Nanobody recognition of ribonuclease VapC

The target was a bacterial VapC ribonuclease.

Target sequence: MGSLTLPAGGLVYLDANGLIYSVERVEPYRTLLEPMWQAAQDSDITLVSSPILIIEALVKPLRDGNAEIEMQYRELFRANAIRLLEASYPIFEDAARLRAEARLTTPDAIHAATALQVGCALFITNDTDFRRVEGLPIAILDDLADDGQF

Starting nanobody, numbered sequentially along the chain: QVQLQESGGGLVQAGDSLRLSCAASGRTSSIFVMGWFRQAPGKEREFVAGIKLKDGSTHYADFVKGRFTISRDNVKNTVYLQMNSLKPEDTAVYYCAALRFPLISTSAGLYDYWGQGTQVTVSS

A model of the two together, with the target as the first chain:
């Protein structure tokens, strides 16, 4: 199993799957992400994402009636453990272009547009479709999990 | 991987104080939160107190009502539960727990590592 290489500082973008893996204890990704949480807690990096993360994280615990997981997500957002960047008209225009050009889903296009606008030093995801986005500094969690198997 | 060892339990009279300790060993760098749960006979484990190791912020169950205080010593990788004004209903096995995520949870099912427990008995 490989390890996640973090930048020395700056903004690190996390999509919905990375957050879900950490909160809902999905291995091996939870373990792979621990250095990211440590670096953020130490203020070596700042974790950022889009407000669309709220929808993506809360749907399943709301549907399942899982009050404990729901409350853990709500507390994480309230405590600003991951900073949700303001959604703006230019981000949605950029997302439309990315969706047209890179064939991303709407949520993925919003994530990519938000990350590009803020100029993140690293974009952590498990969705290989983000490789189609030019200029996005991507780390794919599955690449790190598989690297240890060869 | 991480071992938790509780100590400090015992038999005391109502109104007395006890201080529980929990020493963590092993790969402790992945531990963000430590806490205390308790379990009386025939009952479910219930949250008592939790602390974030980095900044010392705490959370307490409502029944604590200021009687218990959780603290940490990051040099010793140890957390403490100072229990004052003990009541017979505080009688339980007290468990230390550790969590690999930086938010305190009151749900036992979310904690990753557990100690063996230490008995606290408060006689009237």
């Amino acid at each position: 199993m490989g390890s996640l290489t973090l930048p020395a500082g700056g903004l690190v973008y996390l999509d919905a799957n990375g957050l879900i893996y950490s909160v809902e204890r999905v291995e091996p990704y939870r373990t792979l992400l621990e250095p990211m949480w440590q670096a953020a807690q130490d203020s070596d990096i700042t974790l950022v994402s889009s407000p669309i993360l709220i929808i993506e994280a809360l749907v399943k615990p709301l549907r399942d009636g899982n009050a404990e997981i729901e409350m853990q997500y709500r507390e994480l957002f309230r405590a600003n453990a991951i900073r949700l960047l303001e959604a703006s008209y230019p981000i949605f225009e950029d997302a439309a272009r990315l969706r047209a050009e890179a064939r991303l889903t709407t949520p993925d296009a919003i994530h990519a547009a938000t990350a590009l606008q803020v100029g993140c030093a690293l974009f952590i995801t498990n969705d290989t479709d983000f490789r189609r986005v030019e200029g996005l500094p991507i780390a794919i969690l599955d690449d790190l999990a598989d690297d240890g198997q060869f | 991987q991480v071992q938790l060892q509780e100590s400090g339990g015992g038999l005391v009279q109502a109104g007395d104080s006890l201080r529980l300790s929990c020493a963590a060993s092993g790969r402790t760098s992945s531990i963000f939160v430590m806490g205390w749960f308790r379990q009386a006979p025939g009952k479910e484990r219930e949250f008592v107190a939790g602390i974030k190791l980095k900044d010392g912020s705490t959370h307490y169950a409502d029944f604590v009502k200021g009687r218990f205080t959780i603290s940490r010593d990051n040099v010793k990788n140890t957390v403490y539960l100072q229990m004052n004004s003990l009541k017979p209903e505080d009688t339980a096995v007290y468990y230390c727990a550790a969590l690999r995520f930086p938010l305190i949870s009151t749900s036992a099912g979310l904690y990753d590592y557990w100690g063996q427990g230490t008995q606290v008995t408060v006689s009237s």

All structures and outcomes described here were computed, and none was measured by experiment.

Step 1. For binding to the target, S29P/R100Q was predicted to be very harmful. In the starting design, which served as the first template, Arg100 of CDR3 formed salt bridges with target Glu27 and Glu34 and a hydrogen bond with Thr31, while lying against the like-charged Arg30. Ser29 of CDR1 only grazed target Gln38. The variant could not be placed reliably. Neutral glutamine cannot form salt bridges, a likely cause, although the proline may have contributed.

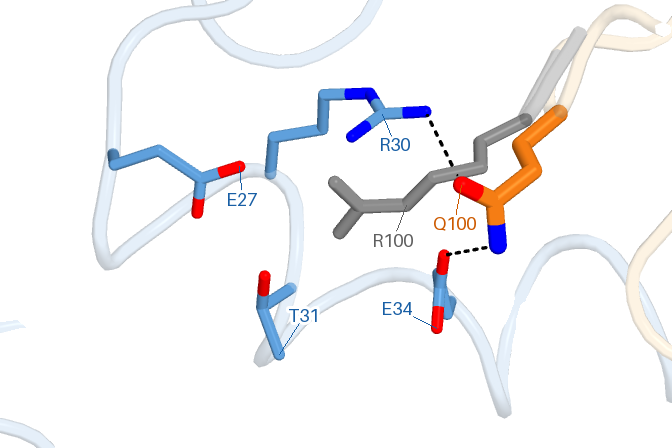
R100Q beside target Glu27, Arg30, Thr31 and Glu34, with the old side chain in gray, the new one in orange and target residues in blue. In every panel, a dashed line is a polar contact in that particular model; the text goes by what most predictions agree on, which may be fewer bonds.

Step 2. According to the prediction, the G109N variant bound about as well as the template. Gly109 of CDR3 had brushed target Arg25, whereas asparagine made a backbone hydrogen bond to it and also hydrogen-bonded to target Glu68. These bonds perhaps did little more than replace bonds to water, and the mutation was not kept.

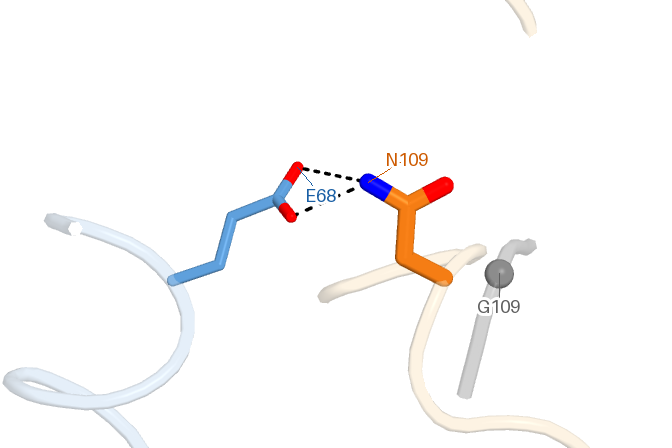
G109N with target Glu68.

Step 3. With P102I, predicted affinity improved. Pro102 of CDR3 had rested on target Trp37, and isoleucine kept that contact while also reaching Leu76. Nearby, binder Leu103 gained contact with target Gln72, and binder Leu110 with target Glu68. The branched hydrocarbon probably covered this nonpolar patch more fully than the compact proline ring. The variant became the template.

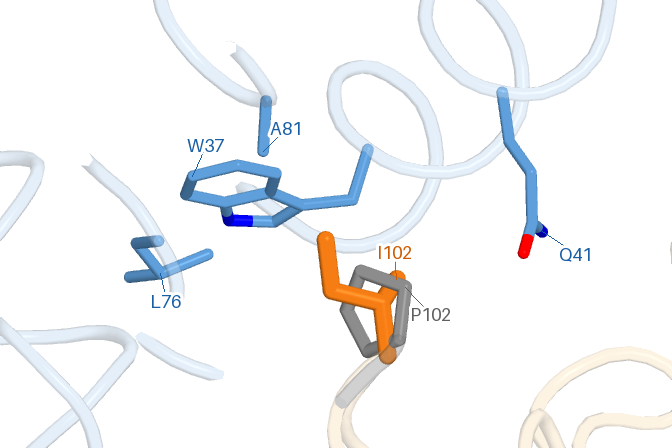
P102I with target Trp37, Gln41, Leu76 and Ala81.

Step 4. Incorporating D112T was predicted to reduce affinity sharply. Asp112 of CDR3 had formed salt bridges with target Arg25 and Arg30, and no dependable binding mode emerged with threonine. A neutral hydroxyl is a poor substitute for a carboxylate between arginines, which suggested that this charge helped anchor the loop. The template was retained.

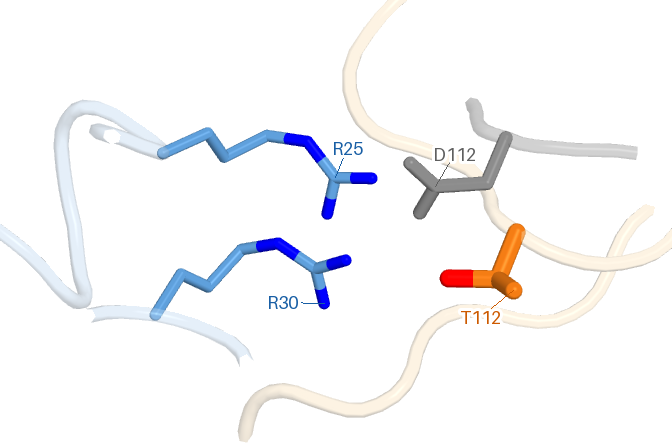
D112T with target Arg25 and Arg30.

Step 5. Modelled binding after L103F/S107G, both in CDR3, was much reduced. Leu103 had lain against target Gln72, Glu75 and Leu76, while phenylalanine kept Leu76 but shifted toward Ala79 and Ala81. Gly107 retained only a trace of the serine's contact with target Glu68. Elsewhere, binder Phe32 left target Trp37, Ile102 left target Leu76, and Ser105 lost a hydrogen bond to target Glu68. Either the bulky ring or the flexible glycine could have unsettled the loop, and neither was kept.

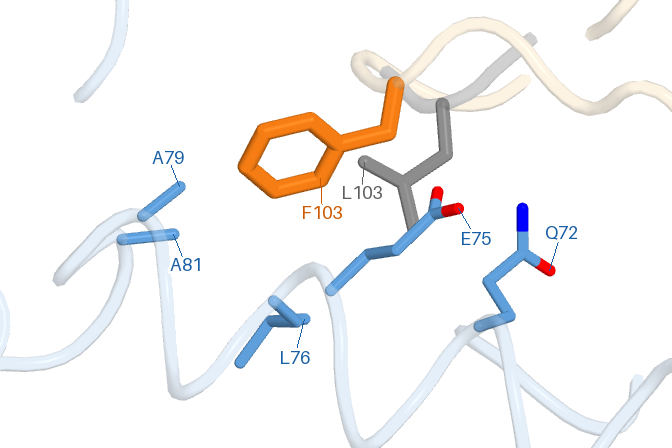
L103F with target Gln72, Glu75, Leu76, Ala79 and Ala81.

Step 6. Following L99R/A108P, both in CDR3, predicted binding was enhanced. Leu99 had hardly met target Arg30, whereas the long, polar arginine hydrogen-bonded to target Gln72. Binder Ile104 gained a backbone hydrogen bond to the same glutamine, and binder Leu110 settled against it while giving up its backbone bond to target Arg25. Position 108 made no lasting contact before or after, though proline may have stiffened the loop. The gain could not be assigned to either mutation alone, and both entered the template.

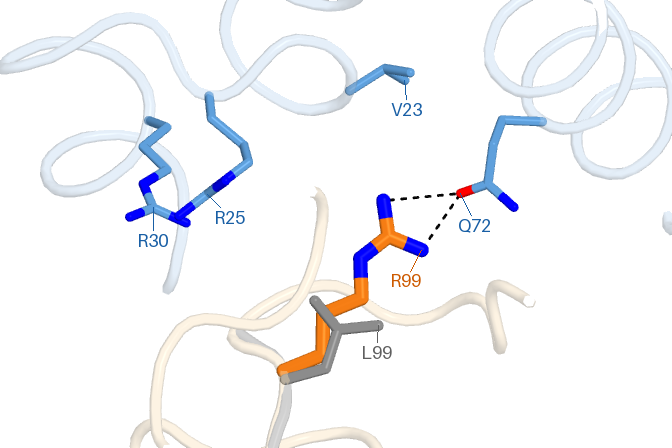
L99R with target Val23, Arg25, Arg30 and Gln72.

Step 7. For binding to the target, S105N was computed to be severely harmful. Ser105 of CDR3 had hydrogen-bonded to target Glu68, and with asparagine the complex had no well-defined arrangement. An amide can also donate hydrogen bonds, so the loss suggested a need for the small size or particular geometry of serine. The serine stayed.

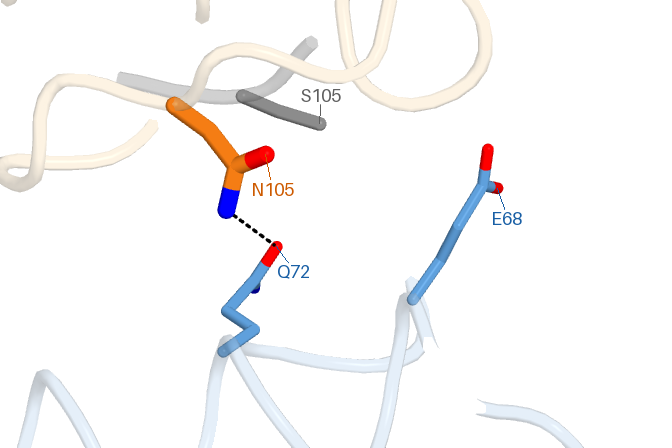
S105N with target Glu68 and Gln72.

Step 8. The prediction had the S105D variant binding far worse than the template. Aspartate lay against target Glu68 and Gln72 and hydrogen-bonded to the latter, but it replaced the serine's bond to Glu68 with a close approach of negative charges. Repulsion probably added to the cost. Since neutral asparagine had fared badly too, the common problem seemed to be replacing the small hydroxyl with a larger group. The mutation was discarded.

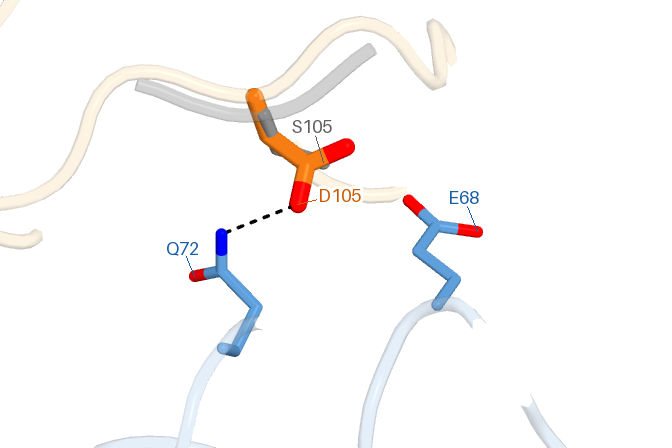
S105D with target Glu68 and Gln72.

Step 9. With L110S, predicted affinity worsened greatly. Leu110 of CDR3 had nestled against target Glu68, Ile69 and Gln72. Serine lost these contacts and made only a backbone hydrogen bond to target Arg25, while binder Arg100 ceased to lie against target Arg30. The leucine probably buried nonpolar surface that a small polar residue could not cover, and it remained in the template.

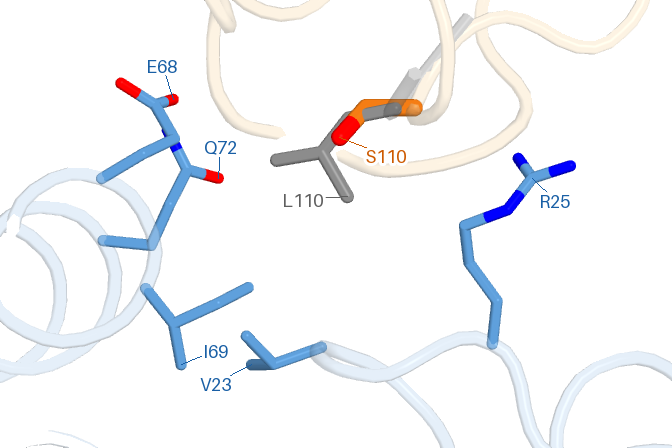
L110S with target Val23, Arg25, Glu68, Ile69 and Gln72.

Step 10. Incorporating F32L/L110V was expected to lower affinity steeply. Phe32 of CDR1 had covered target Trp37, Gln38 and Gln41, and Leu110 had covered target Glu68, Ile69 and Gln72. The variant's position on the target was uncertain. Both replacements were hydrophobic but smaller, suggesting that reach and shape mattered at one or both sites. Neither was carried forward.

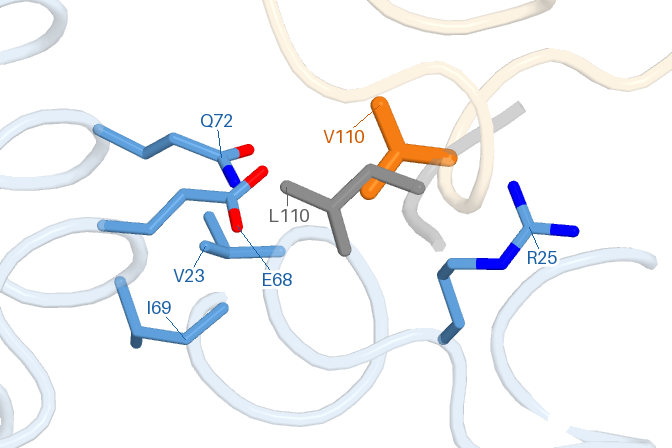
L110V with target Val23, Arg25, Glu68, Ile69 and Gln72.

Step 11. Predicted binding after S105N/D112E was greatly reduced. The mutations altered the residues that bonded to target Glu68 and to target Arg25 and Arg30, respectively, and no trustworthy complex resulted. Because S105N alone had done comparable damage, this step did not show whether the longer glutamate could serve at position 112. The template stood.

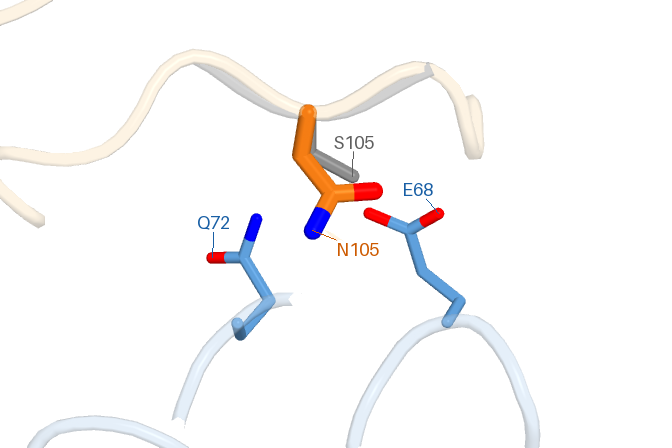
S105N, laid onto the template's pose, with target Glu68 and Gln72.

Step 12. Following S107P/G109Y, computed binding was strongly diminished. In the template, Ser107 touched target Glu68 and the backbone of Gly109 hydrogen-bonded to target Arg25. The variant found no clear placement. Proline restricts the backbone and tyrosine needs far more room than glycine, so either may have distorted this part of CDR3. Both were rejected.

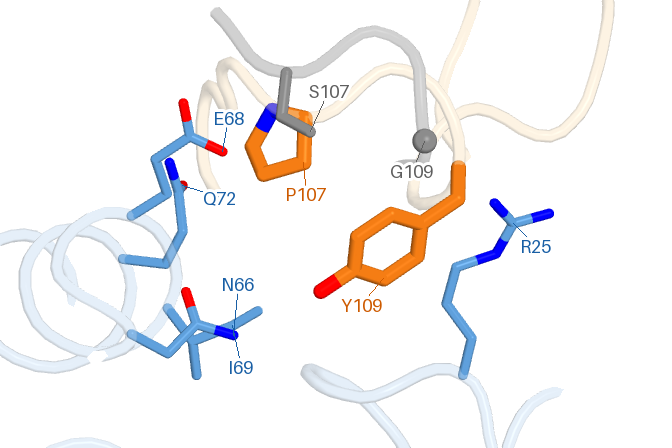
S107P/G109Y with target Arg25, Asn66, Glu68, Ile69 and Gln72.

Step 13. For binding to the target, F32S/D112Y was highly detrimental in the prediction. It removed both the ring that lay on target Trp37, Gln38 and Gln41 and the carboxylate that paired with target Arg25 and Arg30. No convincing complex was obtained. As with D112T, the lost charge might have sufficed, leaving the cost of Ser32 unknown. The pair was dropped.

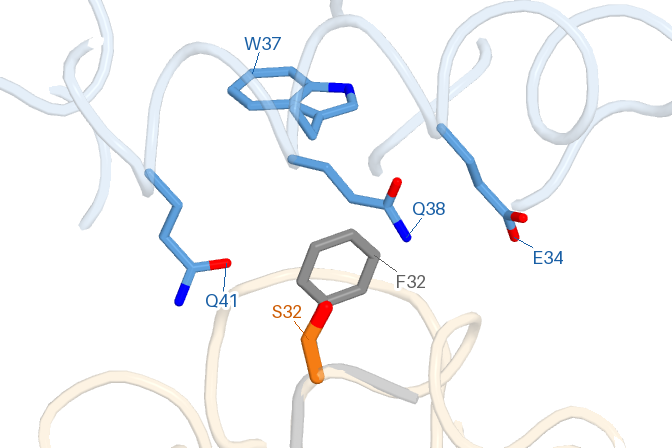
F32S, laid onto the template's pose, with target Glu34, Trp37, Gln38 and Gln41.

Step 14. According to the prediction, the I102T/L103E variant bound much more weakly than the template. Ile102 had contacted target Trp37 and Leu76, and Leu103 had contacted target Gln72, Glu75 and Leu76. The binding mode became indeterminate. Polar groups probably suited the patch around Leu76 poorly, and the new glutamate may have been repelled by target Glu75. The effects were not separated, and neither mutation was kept.

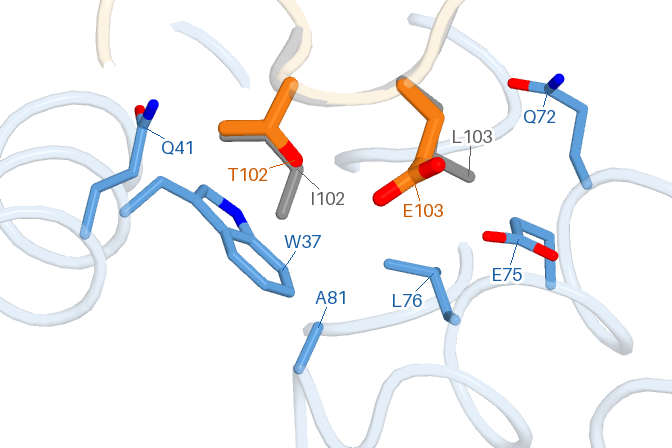
I102T/L103E, laid onto the template's pose, with target Trp37, Gln41, Gln72, Glu75, Leu76 and Ala81.

Step 15. With R100Y, predicted affinity fell markedly. Tyrosine still lay against target Glu34 but lost the arginine's salt bridges, its hydrogen bond to target Thr31 and its contact with target Arg30. Binder Arg27 formed a new salt bridge with target Glu34, and binder Lys54 no longer rested against target Asp42. Neither the ring nor the new ion pair appeared to compensate for the missing charge, so Arg100 was retained.

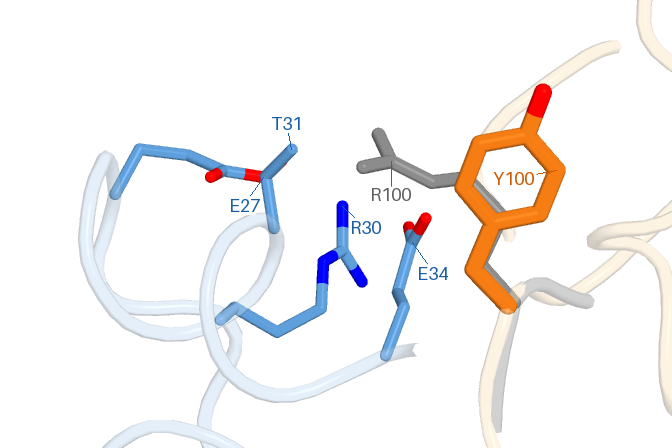
R100Y with target Glu27, Arg30, Thr31 and Glu34.

Step 16. Incorporating R100E was predicted to reduce affinity substantially. Glutamate formed a salt bridge with target Arg30, but it forfeited those with target Glu27 and Glu34 and brought its own negative charge close to Glu34. Taken with the glutamine and tyrosine variants, this suggested that the site favored a cation despite its neighboring arginine. The template was unchanged.

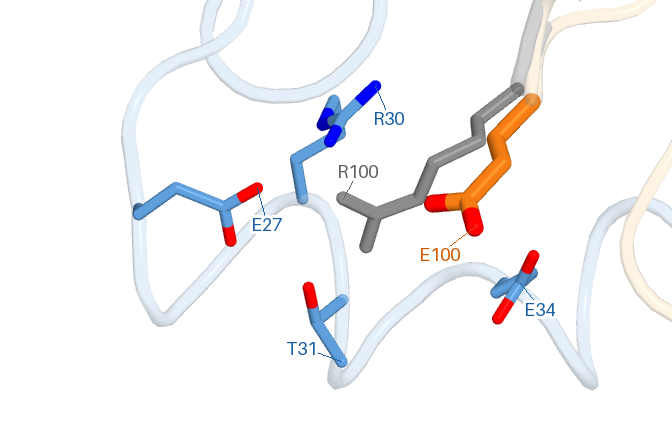
R100E with target Glu27, Arg30, Thr31 and Glu34.

Step 17. Modelled binding after S30N/L110K was severely weakened. Ser30 of CDR1 had only skimmed target Glu34, whereas Leu110 had fitted against target Glu68, Ile69 and Gln72. The variant could not be positioned with any certainty. Losing the leucine was the likelier cause, in keeping with L110S, though an effect of Asn30 was not excluded. Neither mutation was adopted.

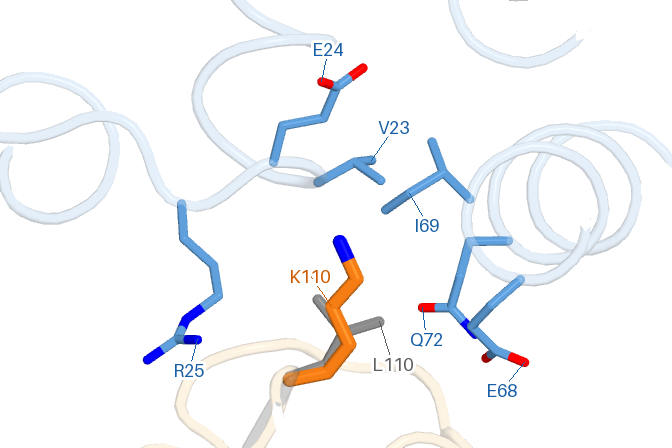
L110K, laid onto the template's pose, with target Val23, Glu24, Arg25, Glu68, Ile69 and Gln72.

Step 18. Following R100Y/F101V, predicted binding was heavily reduced. Besides removing the salt bridges of Arg100, the pair shrank Phe101 of CDR3, whose ring had spanned target Ser22, Val23, Trp37 and Leu76. No settled binding mode remained. Valine probably underfilled that hydrophobic site, but R100Y was already very damaging alone, so the cost of F101V was unresolved. The pair was not kept.

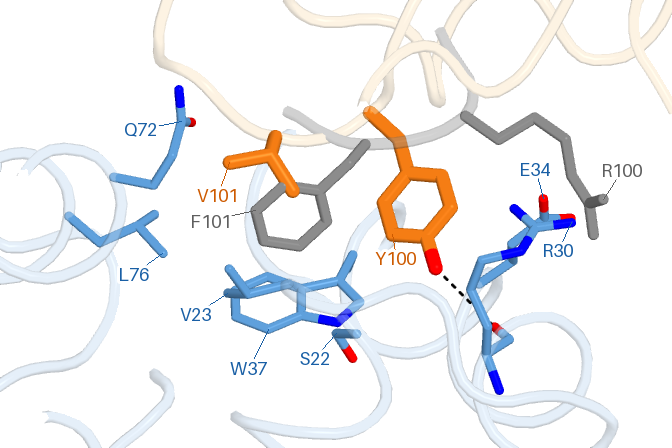
R100Y/F101V with target Ser22, Val23, Arg30, Glu34, Trp37, Gln72 and Leu76.

The best design overall was the template from step 6, carrying L99R/P102I/A108P. It was predicted to bind far better than the starting nanobody, with moderate confidence in the modelled interface.

Final sequence: QVQLQESGGGLVQAGDSLRLSCAASGRTSSIFVMGWFRQAPGKEREFVAGIKLKDGSTHYADFVKGRFTISRDNVKNTVYLQMNSLKPEDTAVYYCAARRFILISTSPGLYDYWGQGTQVTVSS

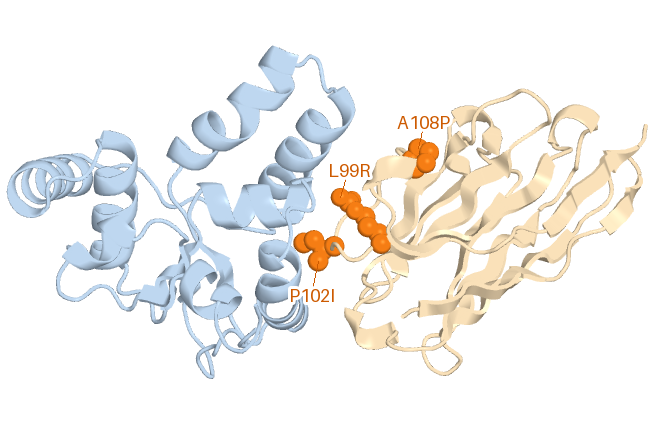
The final complex, with the target in pale blue, the binder in pale orange and the side chains that differ from the start as orange spheres.

The predictions favored an interface carried mainly by CDR3, combining hydrophobic contacts with matched charges. On the nonpolar side, they favored binder Ile102 over proline at target Trp37 and Leu76, and Leu110 against target Glu68, Ile69 and Gln72. Binder Phe32, Phe101 and Leu103 also lay around the Trp37 and Leu76 patch, although they were only ever mutated alongside other residues.

On the polar side, the predictions favored arginine at binder position 100 for target Glu27 and Glu34, aspartate at 112 for target Arg25 and Arg30, and a small hydroxyl at 105 for target Glu68. Binder Arg99, bonded to target Gln72, was favored in combination with Pro108, while the salt bridge from binder Lys54 to target Asp42 went untested. The changes to avoid, on these predictions, were removing or reversing the anchoring charges, enlarging Ser105, and making the hydrophobic contact residues smaller or polar. Added hydrogen bonds alone did not ensure better predicted binding.